# Designing a minibinder for a Neolewinella dehydratase

The starting design is a 78-residue minibinder with three helices. Its first helix lies along the target, beta-hydroxyacyl-ACP dehydratase from Neolewinella. The second anchors through backbone hydrogen bonds, while the following loop and third helix cover aromatic side chains on target loops.

Starting design: MDEEQKKIMKEILELALRWLKYIKVDEGEKRKVLLKLLAGAPYDEDEDEEEFDEETKKLAKKMRKEPKKIVKEVLKEQ

Target: MHFINTLFTVKSQTLSAAGGNFLLAINAAHPIYRGHFPDNPITPGVCSLEIITQLAAAHYSGLEKPVEVESIKYLGFVNPLQTPEVTVEISISNLGGEDWRLRGTLSADQKPAVKMVAKYRVTSPTVNLKYHD

The two are predicted to dock like this:
Amino acid sequence: MHFINTLFTVKSQTLSAAGGNFLLAINAAHPIYRGHFPDNPITPGVCSLEIITQLAAAHYSGLEKPVEVESIKYLGFVNPLQTPEVTVEISISNLGGEDWRLRGTLSADQKPAVKMVAKYRVTSPTVNLKYHD
Amino acid sequence: MDEEQKKIMKEILELALRWLKYIKVDEGEKRKVLLKLLAGAPYDEDEDEEEFDEETKKLAKKMRKEPKKIVKEVLKEQ
Repeated sequence: MHFINTLFTVKSQTLSAAGGNFLLAINAAHPIYRGHFPDNPITPGVCSLEIITQLAAAHYSGLEKPVEVESIKYLGFVNPLQTPEVTVEISISNLGGEDWRLRGTLSADQKPAVKMVAKYRVTSPTVNLKYHD
Repeated sequence: MDEEQKKIMKEILELALRWLKYIKVDEGEKRKVLLKLLAGAPYDEDEDEEEFDEETKKLAKKMRKEPKKIVKEVLKEQ
């Protein structure tokens, strides 16, 4: 779990009530790539899901744990030597009442590499805004 | 694999198993989903392989085999 927090670094972000866009740098020197895979660093599929949901949880109150993952698609490889920066786009929509849907896309070289859709039960997600430092 | 690599691969596997709890698939499909979560490669028997060039197809086939080895090795050490 702790290795995920050292794998991606947020370089820039934009947020709204309905979602956000994030530019991430991938740590190509991360020890994970020596095991996955020797001489061919491929970001594990679960790591892409983790960063998508961690960004949602960090920036929108109430989106800490999904109740269900409705869809996952792996569309391309994420190799940090080829694409040292990736983008994540998330969007949040109400399904009625306390049911909300998160859609996330991680893109490498401007092409979607991972897409996920998850359902949450939460009273009302709110964006976490902070003052400028 | 050295001990640091085995530890990291165990952590990835444990994380993938936690994600499986949230993924709505039939019991017979859970192993395929687990392998996708580990590999991070395009892989779906229902997808049109024509969407990928031959180099990508070769790499994806290779990547599908590596997670199987990791799962076997990690489970033997438990």

All structures and outcomes here are computed predictions, untested by experiment. Each trial modifies the working design, the best so far, and mutations carry forward only where stated.

## Trial 1

Binder Ile8 touches target Pro31 and Ile32, and binder Leu15 touches target Val46 and Glu50. What do p.Ile8Met and p.Leu15Gln do?

Computed binding holds steady. The methionine keeps the same partners, while the glutamine shifts to target Met1, suggesting some latitude at both helical positions.

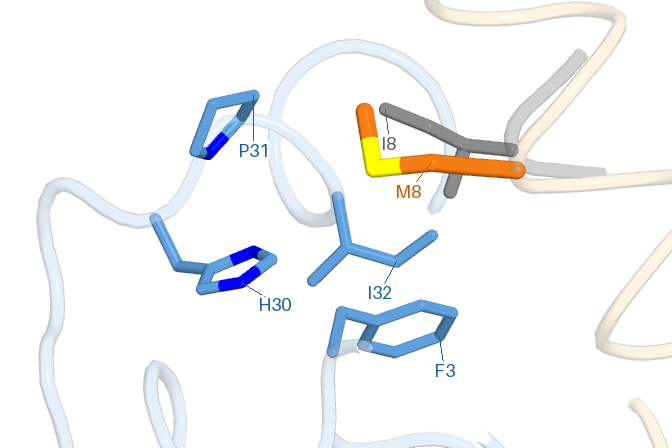
Mutation p.Ile8Met, old side chain gray and new orange, with target Phe3, Pro31 and Ile32 in blue. Only one of the repeated predictions is pictured each time, with dashes for its possible hydrogen bonds; the text counts only contacts that most of the models share.

## Trial 2

Binder Met9 rests on target Gly35 and His36, while binder Thr56 grazes target Phe77. How do p.Met9Tyr and p.Thr56Val fare?

The prediction is essentially unchanged. The tyrosine retains the histidine contact, and the valine remains peripheral.

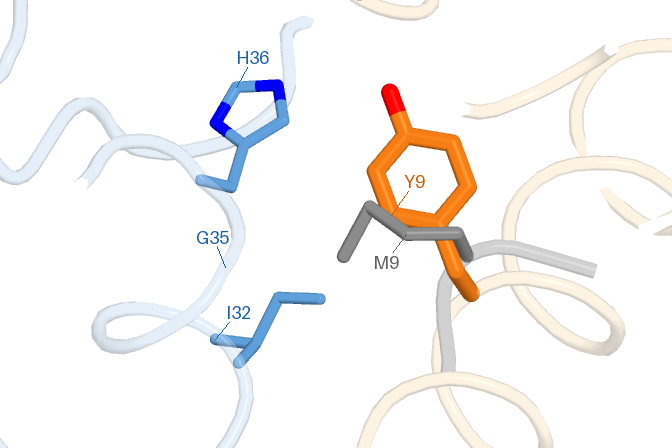
Mutation p.Met9Tyr beside target Ile32, Gly35 and His36.

## Trial 3

Binder Tyr22 ends the first helix against target Pro66 and Val69. What follows from p.Tyr22Ser?

Predicted binding stays level. Serine loses the ring's packing but preserves a backbone hydrogen bond to target Val69, which may matter more.

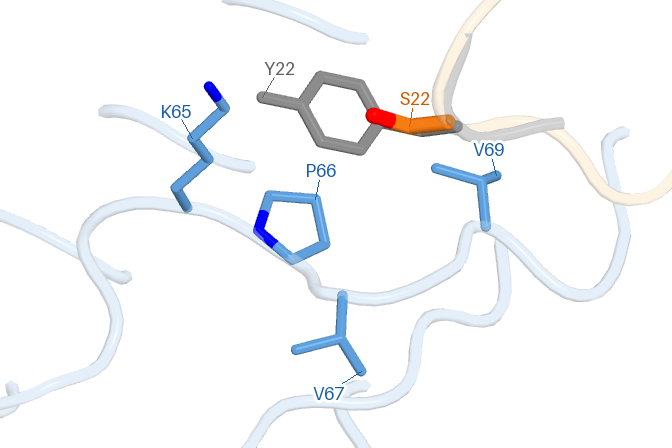
Mutation p.Tyr22Ser near target Pro66 and Val69.

## Trial 4

Binder loop residue Gly40 skims target Ile42 through Gly45, Tyr74, Gly76 and Phe77. What does p.Gly40Val do?

It is expected to hurt. Valine makes only glancing contacts, and binder Pro42 leaves target Gly76. Branching beside the backbone may crowd the loop.

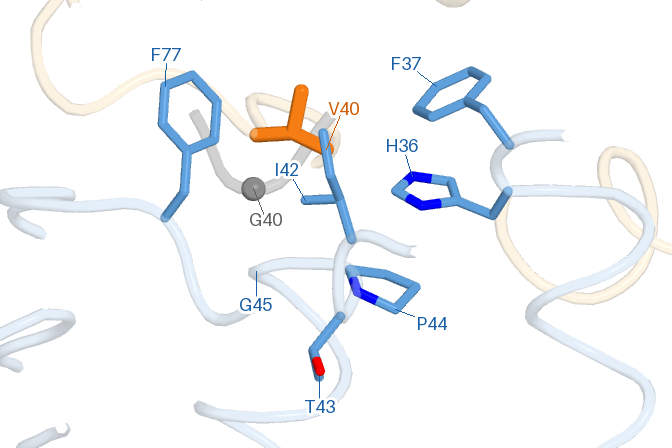
Mutation p.Gly40Val among target His36, Ile42, Gly45 and Phe77.

## Trial 5

Binder Leu59, in the third helix, leans on target Phe77. How does p.Leu59Asn compare?

Neither gain nor loss is predicted. Polar asparagine still meets the ring, so a hydrophobic side chain seems optional here.

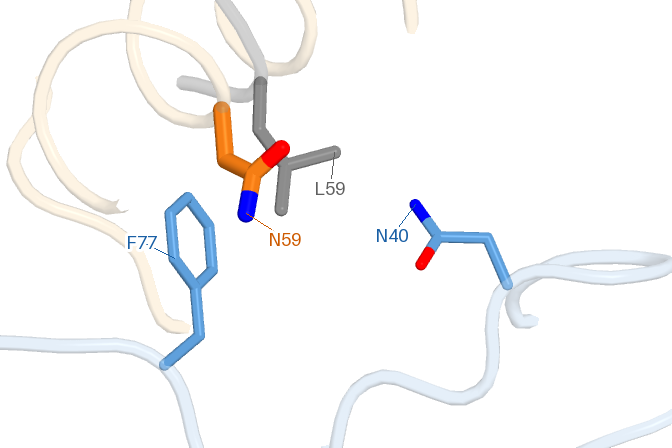
Mutation p.Leu59Asn beside target Asn40 and Phe77.

## Trial 6

Binder Ile12 contacts target Phe3, Ile32 and Pro44, and binder Leu59 contacts target Phe77. What about p.Ile12Val with p.Leu59Phe?

Computed binding stays about the same. Valine keeps its predecessor's partners, and phenylalanine additionally reaches target Asn40 and Ile42, without evident benefit.

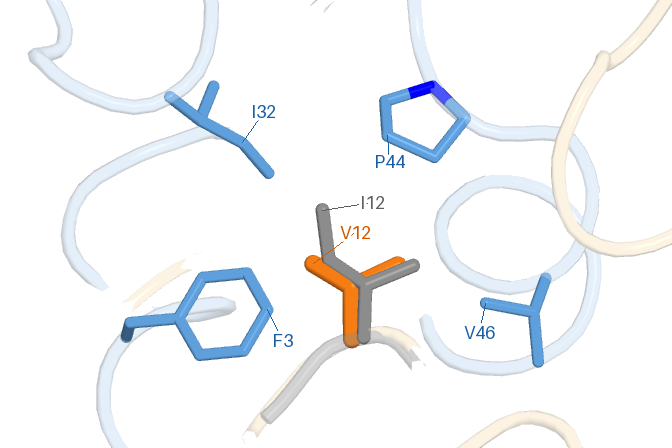
Mutation p.Ile12Val with target Phe3, Ile32 and Pro44.

## Trial 7

Binder Gly40 only brushes the target around Gly45 and Phe77. What happens with p.Gly40Arg?

The predicted effect is neutral. Arginine hydrogen-bonds to the backbone of target Ile32 and Ile42, but binder Leu37 loses its backbone bonds to target Gly45 and Val46. New polar contacts may offset the disrupted anchor.

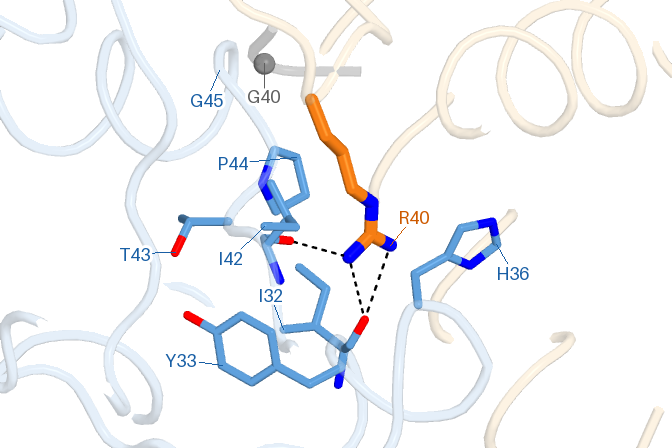
Mutation p.Gly40Arg among target Ile32, His36 and Ile42.

## Trial 8

Binder Ala39 ends the second helix, lightly touching target His36, Phe37 and nearby residues. What does p.Ala39Ile bring?

A large predicted gain puts it into the working design. Isoleucine settles against target Phe37, which binder Met9 now also reaches. The larger hydrophobic side chain probably buries aromatic surface that alanine leaves exposed.

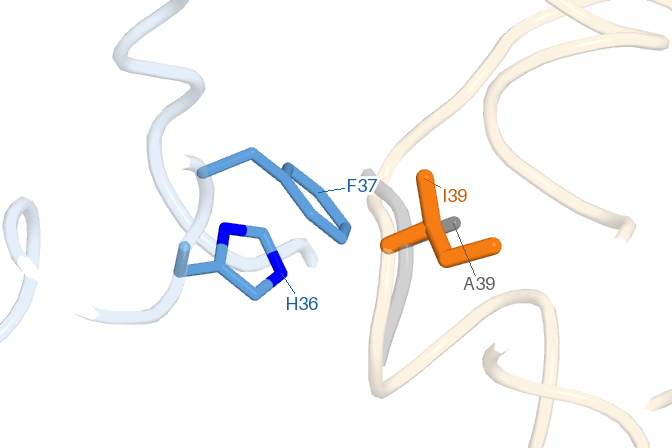
Mutation p.Ala39Ile beside target His36 and Phe37.

## Trial 9

Binder Tyr43 and Ala60 graze target Tyr74 and Phe77, respectively. How do p.Tyr43Phe and p.Ala60Tyr fare?

Computed binding hardly moves. The new tyrosine meets target Phe77, the phenylalanine has no lasting partner, and binder Ile39 leaves target Phe37. These changes may cancel.

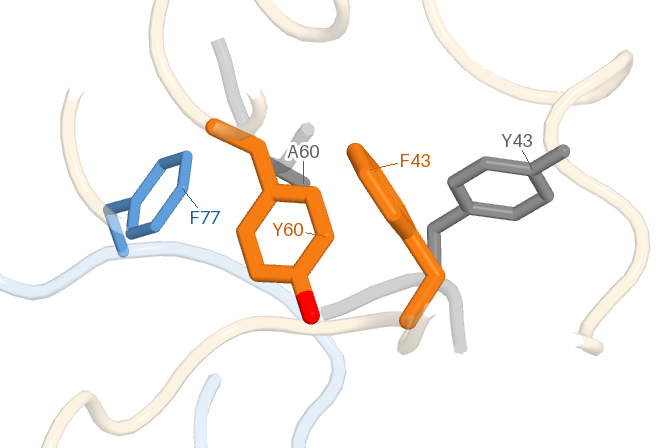
Mutations p.Ala60Tyr and p.Tyr43Phe with target Phe77.

## Trial 10

Binder Gly40 now skims target Gly45, Tyr74, Gly76 and Phe77. What does p.Gly40Met do?

Computed binding goes down sharply. Methionine reaches as far as target Val78, Ala113 and Val114, but binder Pro42 loses target Leu75, Gly76 and Phe77. Accommodating the side chain apparently unseats the loop.

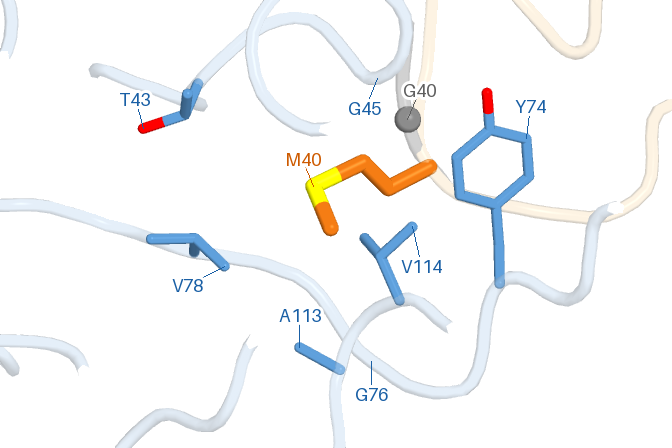
Mutation p.Gly40Met among target Gly45, Tyr74, Val78 and Val114.

## Trial 11

Binder loop residue Ile23 sits on target Val69 and Ile72, while binder Ala60 brushes target Phe77. What follows from p.Ile23Met and p.Ala60Val?

The pair is expected to hurt badly. Methionine keeps the same partners and valine meets the ring, while binder Phe52 loses target Leu75. These contacts do not explain so large a drop.

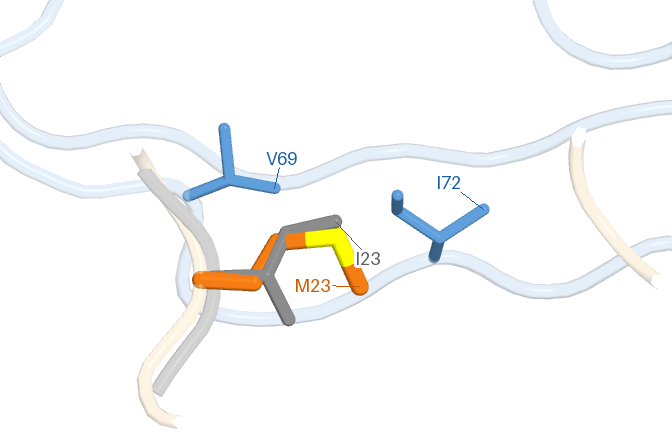
Mutation p.Ile23Met beside target Val69 and Ile72.

## Trial 12

Binder Gly40 lies near target Gly45, Tyr74, Gly76 and Phe77. How does p.Gly40Ile compare?

The predicted loss is large. Isoleucine contacts target Phe77, while binder Met9 loses target Phe37. Bulk here seems costly without compensation such as arginine's hydrogen bonds.

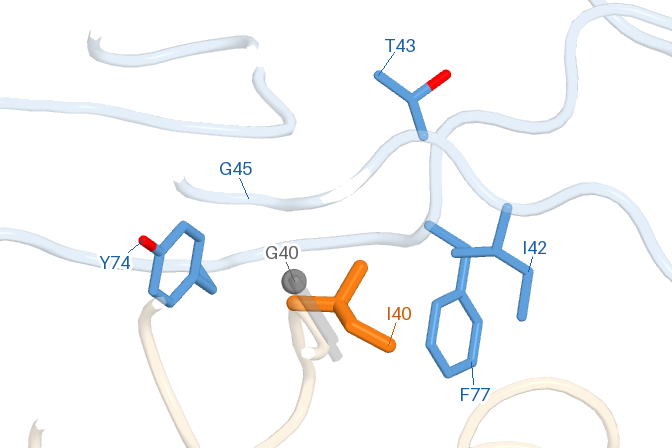
Mutation p.Gly40Ile among target Gly45, Tyr74 and Phe77.

## Trial 13

The backbone of binder Leu38 hydrogen-bonds to target His36, and binder Tyr43 grazes target Tyr74. What do p.Leu38Val and p.Tyr43Lys do?

Computed binding goes down. Valine keeps the bond, lysine finds no stable partner, and binder Ile39 leaves target Phe37. Valine's weaker helix preference might contribute, though neither mutation is isolated.

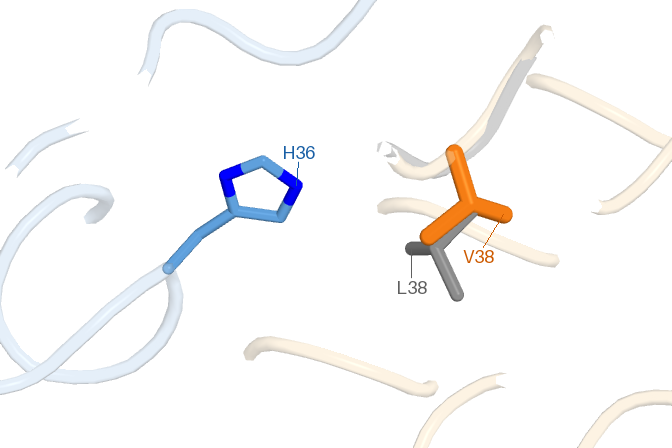
Mutation p.Leu38Val beside target His36.

## Trial 14

Through their backbones, binder Leu37 hydrogen-bonds to target Gly45 and Val46, and binder Leu38 to target His36. What about p.Leu37Met with p.Leu38Ile?

Together they give a predicted loss. The bonds persist and methionine packs against target Val46 and Leu49, but binder Ile39 again leaves target Phe37. Branching near the backbone at binder position 38, shared with the previous trial, is a plausible cause.

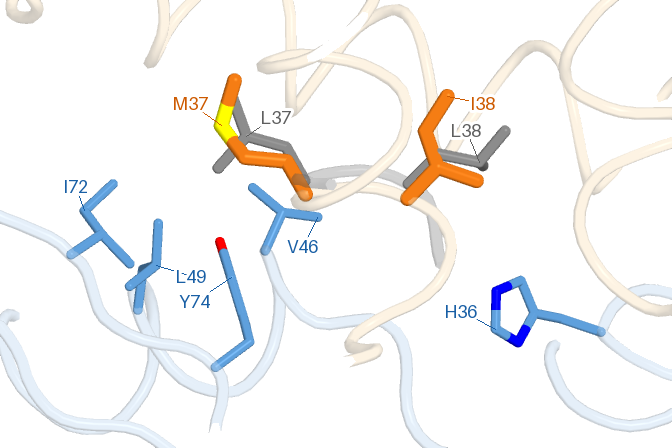
Mutations p.Leu37Met and p.Leu38Ile with target His36, Val46 and Leu49.

## Trial 15

Binder Met9 touches target Phe37, while binder Leu37 holds target Gly45 and Val46 through its backbone. How do p.Met9Leu and p.Leu37Ile fare?

Computed binding goes up, and both join the working design. The new leucine meets target His36, and the isoleucine adds packing against target Val46 and Tyr74. Binder Lys36 and Leu38 gain hydrogen bonds to the backbone of target Ile72 and Gly45, respectively. The pair may seat the second helix more snugly.

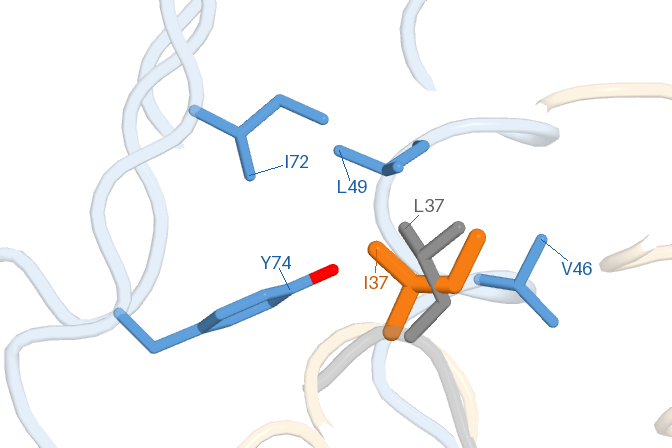
Mutation p.Leu37Ile among target Val46, Leu49, Ile72 and Tyr74.

## Trial 16

Binder Glu66, in the third helix, just reaches target Phe37. What does p.Glu66Pro do?

This mutation is expected to hurt. Proline meets that ring, but binder Pro67 loses it, and binder Met63 loses target Phe77. Consecutive prolines probably distort the helix.

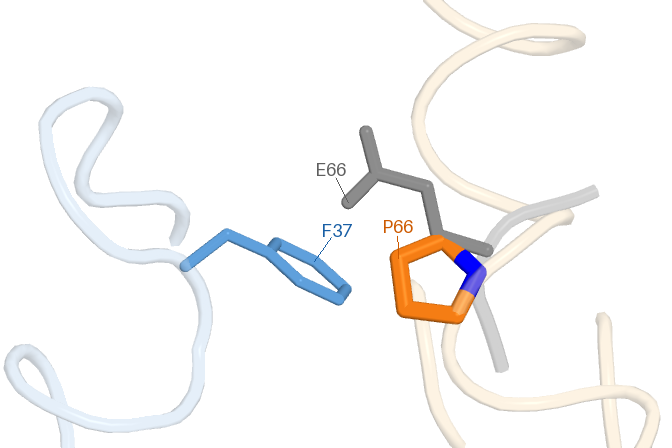
Mutation p.Glu66Pro beside target Phe37.

## Trial 17

Binder Pro42 lies across target Leu75, Gly76 and Phe77. What follows from p.Pro42Val?

Computed binding goes down steeply. Valine makes no lasting contact, and the second and third helices also lose contacts. Proline's rigid ring likely holds this loop in shape.

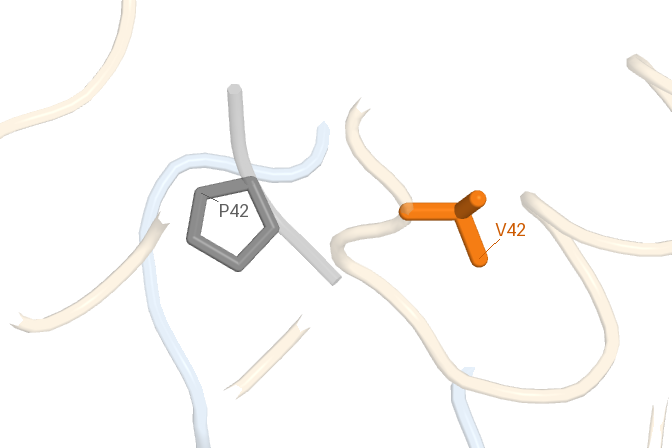
Mutation p.Pro42Val, with the old binder overlaid on the new pose.

## Trial 18

Binder Trp19 nestles among target Val46, Leu49, Thr53, Val69 and Met116, hydrogen-bonding to target Glu50. Binder Ile23 touches target Val69 and Ile72. What do p.Trp19Tyr and p.Ile23Trp do?

They bring a large predicted loss. Tyrosine adds hydrogen bonds but misses target Val69 and Met116, while the new tryptophan keeps isoleucine's partners. Reduced hydrophobic burial or crowding could be responsible.

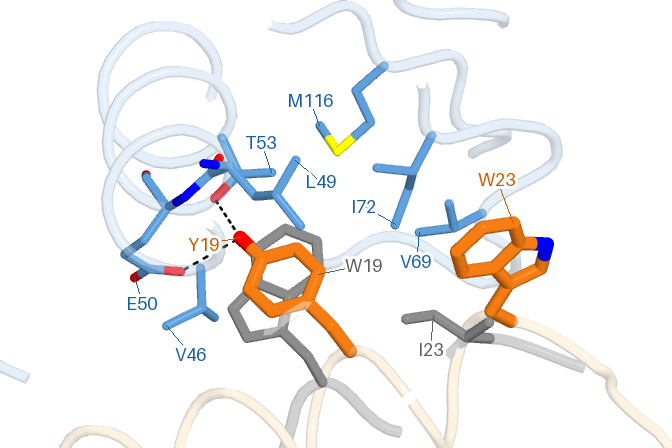
Mutations p.Trp19Tyr and p.Ile23Trp with target Glu50, Val69, Ile72 and Met116.

## What the target wants

The best design combines p.Met9Leu, p.Leu37Ile and p.Ala39Ile, with a confidently modelled interface and a large predicted gain over the start.

Final design: MDEEQKKILKEILELALRWLKYIKVDEGEKRKVLLKILIGAPYDEDEDEEEFDEETKKLAKKMRKEPKKIVKEVLKEQ

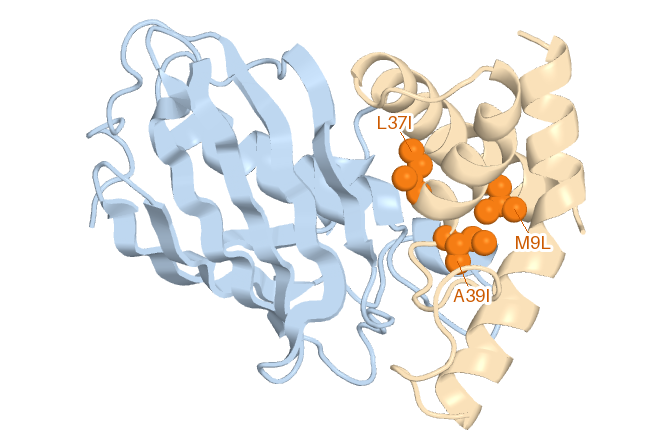
The final complex, with the target pale blue, the binder pale orange and mutated side chains as orange spheres.

The predictions favor a second helix anchored by backbone hydrogen bonds to target His36, Gly45 and Val46 and surrounded by hydrophobic packing. Binder Ile39 against target Phe37 has the clearest support, and binder Leu9 and Ile37 are expected to help as a pair. The adjoining binder loop favors a small Gly40 and a rigid Pro42.

Binder Trp19, Ile23 and Leu38 appear worth keeping, although that evidence comes from paired mutations. Binder positions 8, 12, 15, 22 and 59 tolerate the substitutions tried. The predictions discourage hydrophobic bulk at binder position 40, proline at 66, and extra contacts that come at the expense of the loop's fit.